# Mutating a nanobody against a head-tail joining protein

The site on this head-tail joining protein posed a mixed chemical problem. Acidic side chains, which are costly to remove from water, lay among leucine, isoleucine, proline and tyrosine residues, which benefit from burial. A binder had to cover the nonpolar surface without leaving the neighbouring polar groups short of partners.

Target sequence: MRMKPVHFFALEVVDRDELNNPIYEPVPIGSYKGILTQWSLEEIAVMDREVLETHQKLLTDAPRSVLERAERVEIEGVSYAITDLKKDFRRWRLCHVKADEP

Starting nanobody sequence: ELQLVESGGGLVQAGGSLTVSCAASGDTIRNSLVGWSRQAPGKERELVAEIFSTGNTYYADTVKGRFTISRDNAKNTLYLQMNSLKPEDTAMYYCAAINVRRGRAQNHWGQGTQVTVSG

Computed backbone of the complex, before any changes:
Amino acid sequence: MRMKPVHFFALEVVDRDELNNPIYEPVPIGSYKGILTQWSLEEIAVMDREVLETHQKLLTDAPRSVLERAERVEIEGVSYAITDLKKDFRRWRLCHVKADEP
Amino acid sequence: ELQLVESGGGLVQAGGSLTVSCAASGDTIRNSLVGWSRQAPGKERELVAEIFSTGNTYYADTVKGRFTISRDNAKNTLYLQMNSLKPEDTAMYYCAAINVRRGRAQNHWGQGTQVTVSG
Repeated sequence: MRMKPVHFFALEVVDRDELNNPIYEPVPIGSYKGILTQWSLEEIAVMDREVLETHQKLLTDAPRSVLERAERVEIEGVSYAITDLKKDFRRWRLCHVKADEP
Repeated sequence: ELQLVESGGGLVQAGGSLTVSCAASGDTIRNSLVGWSRQAPGKERELVAEIFSTGNTYYADTVKGRFTISRDNAKNTLYLQMNSLKPEDTAMYYCAAINVRRGRAQNHWGQGTQVTVSG
């Protein structure tokens, strides 16, 4: 298993339109290590089929404080939405991610 | 295209409760940053509460402990339960959904629903 650079982004207000609505954009909030891993048999048995078909697991050493703010992660040039945060596994943290549609 | 329609606003006495709703159509809000903002007369729009794509929540200090944001993905609907309402909560309440497509954020807002708290 080979850890790769992973780049996390929050959605932050960067401007306002003419009606004073906030305009959100992805803003980088840190880079760490991670890897996309396979679903376990236990997860396959209990998870929503749509999630299993469209999402992946990300194991990362990013701190909880970063992951609590993160909306997106970029891995090898591919952008993913972060859709769930799982509990810590000592040094590693598990996220569910979904790649952007083409 | 994603459309947002707020409802449930009205007149309520101070100390009362009210739930406002935001029905989304045309796209899902399942993996979006969604939230509520409000604008009182003569003031700038302010963020009230958000649900991040992960399910984590944020509340402005002025409403923390009194308001609860929730999302029902099956109904594609966002809610804001407002308890212990105060006259300063009087505002137009707007829901928002922010999708990211091809690295760009797509910002969607509803038309708003008026909440008036009389004291």

None of these binders was made or assayed, and all structures and binding effects were predicted. Each candidate was built on the running best and compared with it. Residues were numbered sequentially along each chain, without an antibody numbering scheme.

## R102K

R102K left computed binding essentially unchanged and was not kept. In the binder's CDR3, Arg102 had only grazed target Asp100 and Pro102, and lysine made no lasting contact, suggesting a peripheral position.

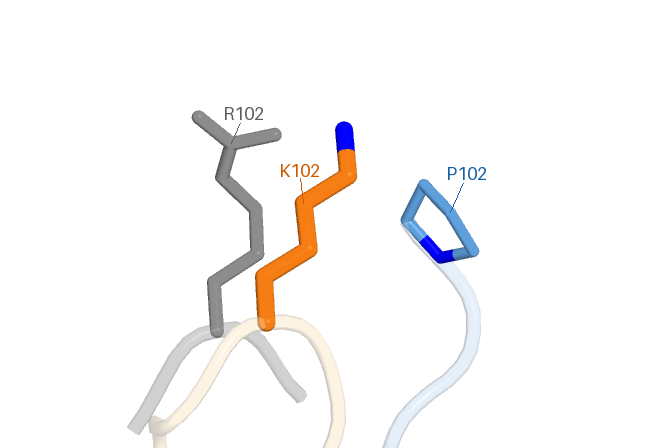
R102K beside target Pro102, with the old side chain in gray, the new one in orange and the target in blue. Only one of the repeated predictions is pictured each time, with dashes for its possible hydrogen bonds; the text counts only contacts that most of the models share.

## F52E

F52E was predicted to impair binding. Phe52 in CDR2 had rested against target Glu71, whereas the mutant could not be placed reliably. Exchanging an aromatic face for a carboxylate beside an acidic residue probably cost packing and added repulsion.

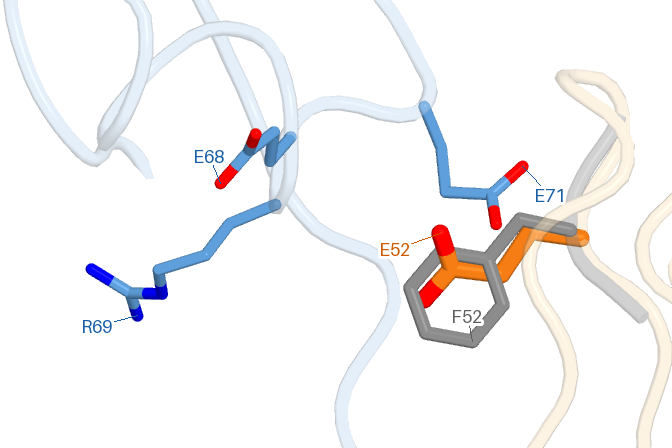
F52E with target Glu68, Arg69 and Glu71.

## N31Q/N107F

The pair N31Q/N107F produced a large predicted loss. Asn31 in CDR1 had contacted target Thr83, while Asn107 in CDR3 had lain against target Ile23 and Tyr24 and hydrogen-bonded to the Tyr24 backbone. Both replacements were bulkier, but no dependable complex emerged, and their effects could not be separated.

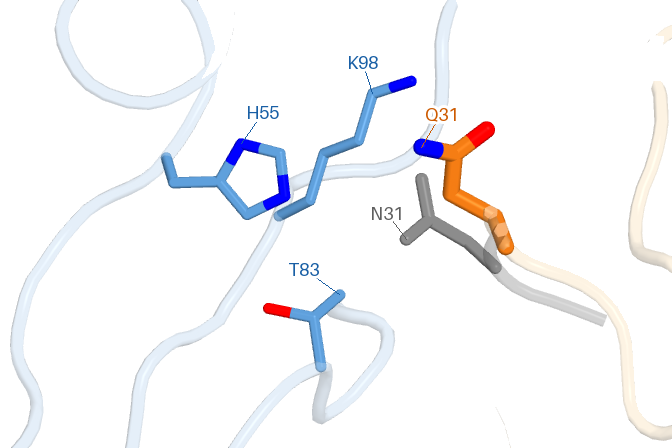
N31Q, laid onto the earlier design's pose, with target His55, Thr83 and Lys98.

## S53R/G103D

Predicted affinity decreased with S53R/G103D. Ser53 in CDR2 had formed hydrogen bonds with target Glu71 and the backbone of target Ile82, while Gly103 in CDR3 had brushed target Pro26 and Asp100. The new binding geometry was uncertain. Arginine may have disrupted the serine's bonds, or aspartate may have repelled target Asp100.

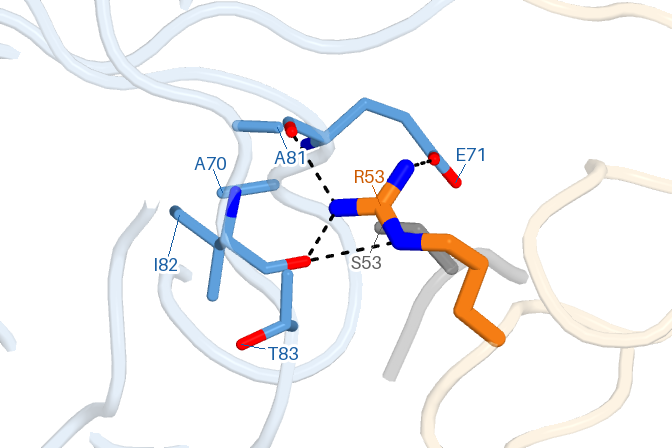
S53R with target Ala70, Glu71, Ala81, Ile82 and Thr83.

## S53N

Computed binding went down with S53N, and the binder found no well-defined orientation. Asparagine can donate and accept hydrogen bonds, but its larger amide presumably could not reproduce the serine's fit between target Glu71 and Ile82.

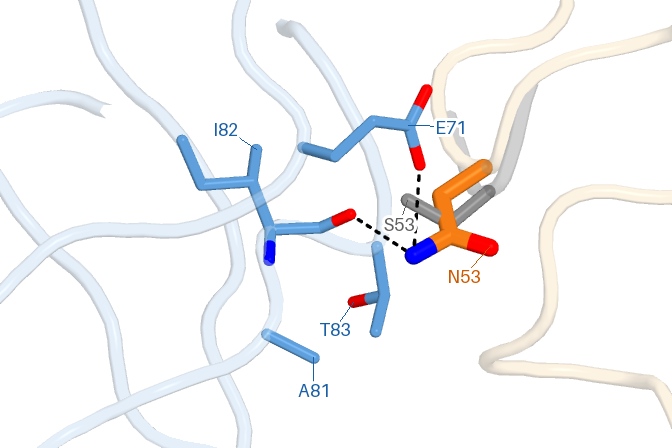
S53N with target Glu71, Ala81, Ile82 and Thr83.

## S53R

On its own, S53R gave a predicted loss, so the arginine was harmful even without G103D. A positive charge might have seemed suited to target Glu71, yet no reliable complex formed. Fit at this position appeared to matter more than charge.

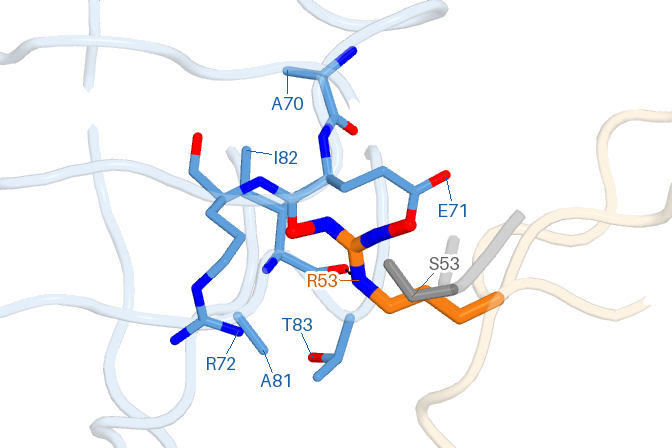
S53R with target residues including Glu71, Arg72 and Ile82.

## S53R/A105V

S53R/A105V was predicted to impair binding severely. Besides removing the serine, it enlarged Ala105 in CDR3, which had sat against target Glu25. The loss exceeded that of S53R alone, hinting that branched valine fitted poorly, although the structure was too uncertain to show how.

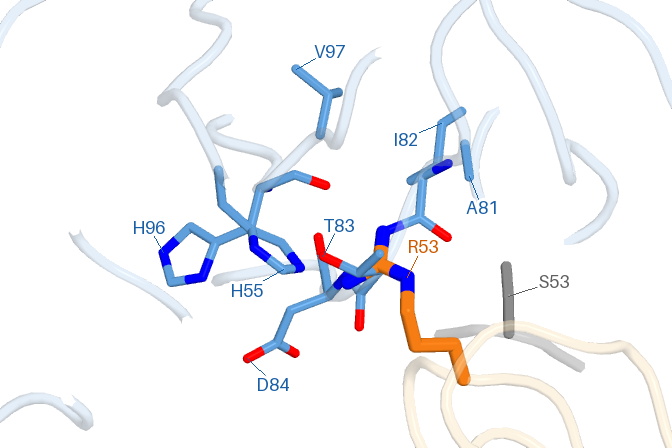
S53R, laid onto the earlier design's pose, with target residues including His55, Ile82, Thr83 and Asp84.

## L33W

L33W brought a predicted gain and replaced the starting design as the running best. Leu33 in CDR1 had packed against target Leu11 and Tyr24. Tryptophan kept both contacts and also reached target Glu71, so its broad indole probably covered the patch more fully.

Elsewhere, binder Arg45 gained packing against target Asn21, while binder Glu50 lost its hydrogen bond to target Tyr24 and binder Val100 lost touch with target Leu11.

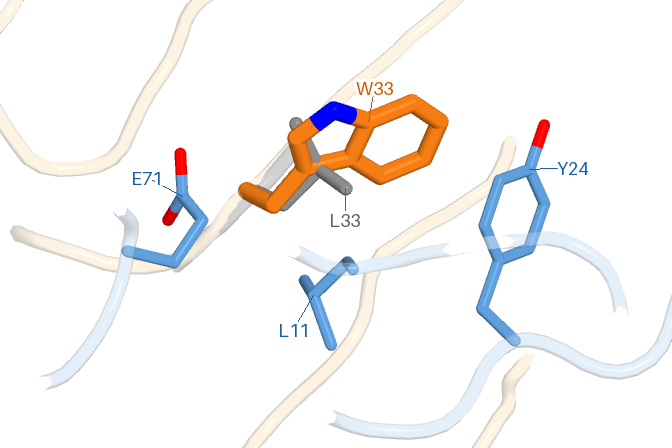
L33W with target Leu11, Tyr24 and Glu71.

## T54V

Predicted affinity held roughly steady with T54V, which was not carried forward. Thr54 in CDR2 had contacted target Ile82, Thr83 and Asp84. Valine gave up Thr83 but added target Glu68 and Leu85, and binder Asn56 also met Glu68. As the two side chains have similar shapes, the threonine hydroxyl seemed dispensable.

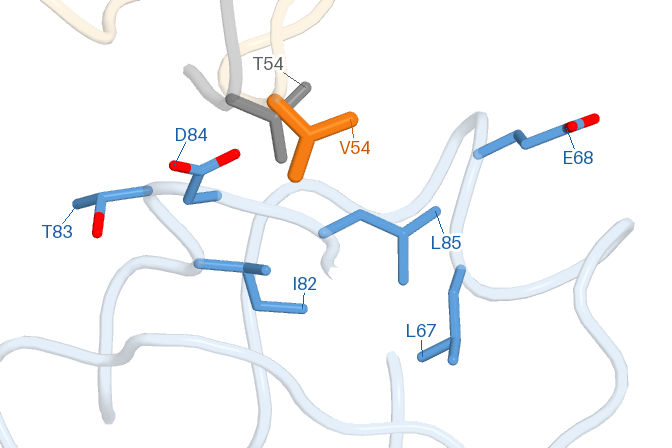
T54V with target residues including Glu68, Ile82, Asp84 and Leu85.

## F52D/S53A

Computed binding went down sharply with F52D/S53A, leaving no trustworthy arrangement of the chains. Aspartate put a negative charge where binder Phe52 had met target Glu71, and alanine removed the hydroxyl of binder Ser53. Either change could have contributed.

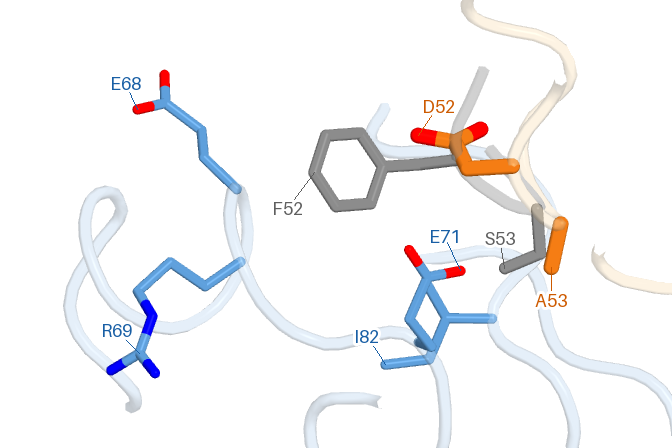
F52D and S53A with target Glu68, Arg69, Glu71 and Ile82.

## R101E

The charge reversal R101E was about neutral for predicted binding and was set aside. Arg101 in CDR3 had made only marginal contact with target Asp100, and glutamate had no consistent partner. This side chain apparently contributed little.

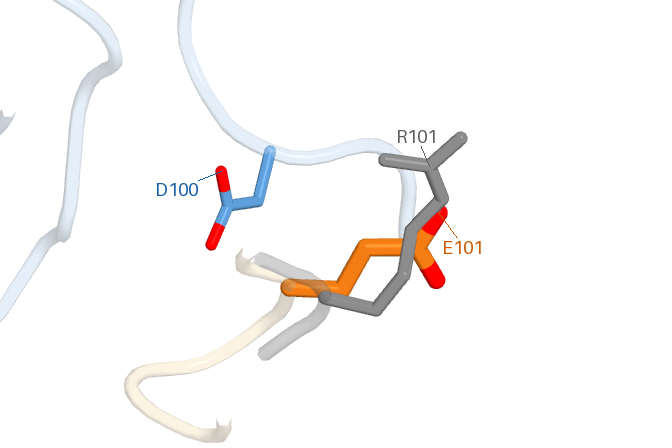
R101E with target Asp100.

## S53Y/G103H

A large predicted loss followed S53Y/G103H. In the running best, Ser53 still bridged target Glu71 and Ile82, and Gly103 now made a backbone hydrogen bond to target Asp100. Rings at these two small positions may have crowded the interface, but the candidate's contacts could not be established.

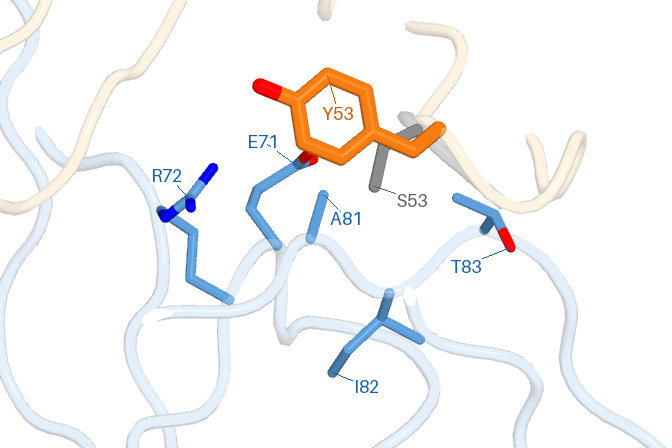
S53Y with target Glu71, Arg72, Ala81, Ile82 and Thr83.

## G103H/A105Q

With G103H/A105Q, predicted affinity decreased steeply, even though binder Ser53 was intact. Binder Gly103 had bonded to target Asp100, and binder Ala105 had rested on target Glu25 and Pro26. The mutant had no convincing placement. This stretch of CDR3 may have needed small residues to approach the target, though neither mutation was tried alone.

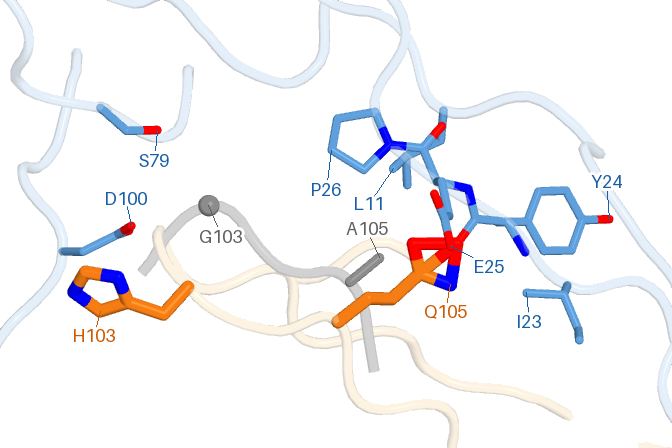
G103H and A105Q with target residues including Tyr24, Glu25, Pro26 and Asp100.

## T54H/V100W

T54H/V100W was predicted to improve binding greatly, and both mutations joined L33W in the running best. Binder Thr54 had contacted target Ile82, Thr83 and Asp84. Histidine hydrogen-bonded to the backbones of target Leu67, Glu68 and Ala70, around the end of a helix. It also packed against target Glu68, Ile82, Asp84 and Leu85, and its own backbone bonded to that of Ile82.

In CDR3, Val100 had touched only target Arg72, whereas tryptophan also reached target Leu11 and Pro26. Added hydrogen bonding and broader nonpolar burial were both plausible causes, and no candidate separated them.

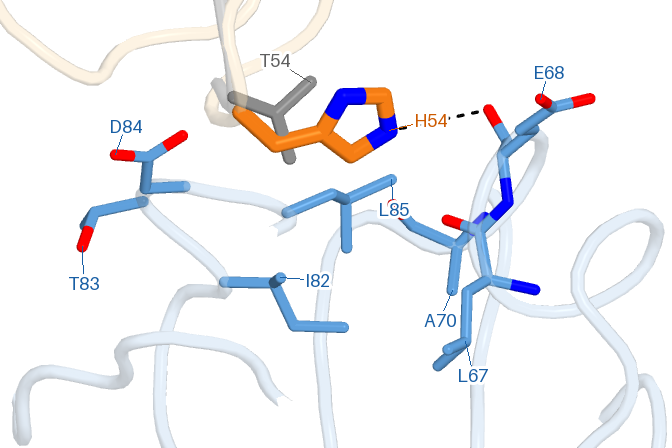
T54H with target residues including Leu67, Glu68, Ala70 and Ile82.

## N107Y

N107Y caused a large predicted loss. Like the asparagine, tyrosine contacted target Ile23 and Tyr24 and bonded to the Tyr24 backbone, so its own contacts did not explain the result.

Farther away, binder Phe52 lost target Glu71, binder Ser53 lost its bond to target Ile82, and binder Arg45 traded packing on target Pro22 for a backbone hydrogen bond to target Arg16. Binder Trp100 and Arg101 gained contacts with target Asp100 and Glu101, respectively. The larger ring may have shifted the binder at the expense of CDR2.

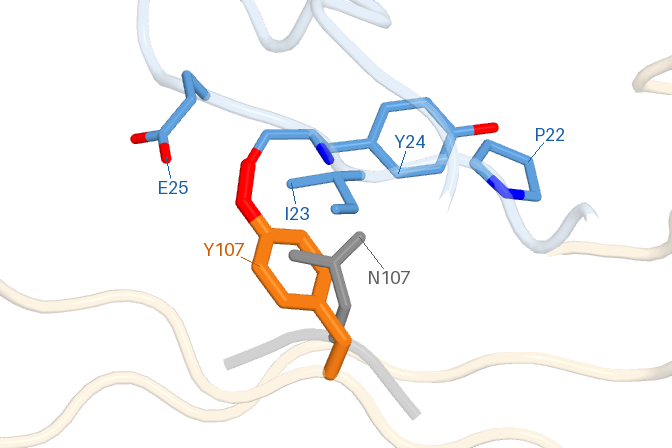
N107Y with target Pro22, Ile23, Tyr24 and Glu25.

## S53K/R101K

Computed binding went down markedly with S53K/R101K, and no reliable complex was obtained. Binder Ser53 had bonded to target Glu71 and Ile82, while binder Arg101 had scarcely reached target Asp100. Earlier single mutations at these positions made S53K the likelier cause, although it was not isolated.

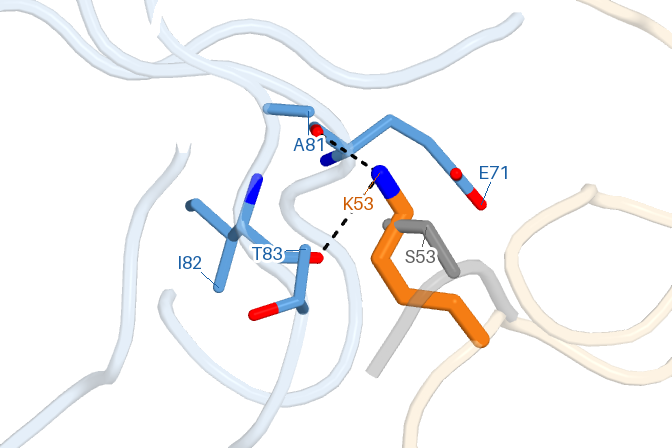
S53K with target Glu71, Ala81, Ile82 and Thr83.

## L33W/T54H/V100W and the preferences of the site

The best design overall carried L33W/T54H/V100W, with a large predicted gain over the start and a confidently modelled interface.

Final nanobody sequence: ELQLVESGGGLVQAGGSLTVSCAASGDTIRNSWVGWSRQAPGKERELVAEIFSHGNTYYADTVKGRFTISRDNAKNTLYLQMNSLKPEDTAMYYCAAINWRRGRAQNHWGQGTQVTVSG

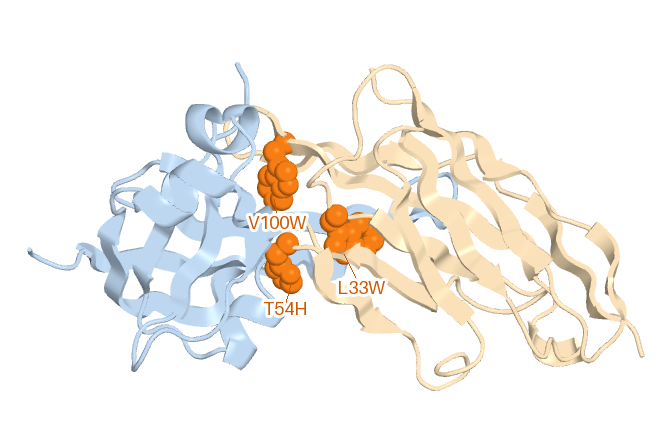
The final complex, with the target in pale blue, the binder in pale orange and the L33W/T54H/V100W side chains as orange spheres.

The predictions favoured broad aromatic side chains around target Leu11: binder Trp33 towards target Tyr24, and binder Trp100 towards target Pro26 and Arg72. In CDR2 they favoured aromatic Phe52 against target Glu71, the small hydroxyl-bearing Ser53 between target Glu71 and Ile82, and His54 bonding to the target backbone. The evidence for His54 and Trp100 applied only to the pair.

Around these positions, binder Ile98, Asn107 and Trp109 covered target Tyr24, binder Arg45 engaged target Asn21 and Pro22, and binder Arg30 formed a salt bridge with target Glu50. Binder positions 101 and 102 tolerated the single mutations tried, without benefit.

The predictions argued against replacing binder Ser53, even with a positive residue, and against an acid at position 52 or an aromatic ring at 107. Paired mutations also suggested keeping positions 103 and 105 small. Added bulk was favoured where it reached more of the target while leaving the Ser53 hydrogen bonds in place.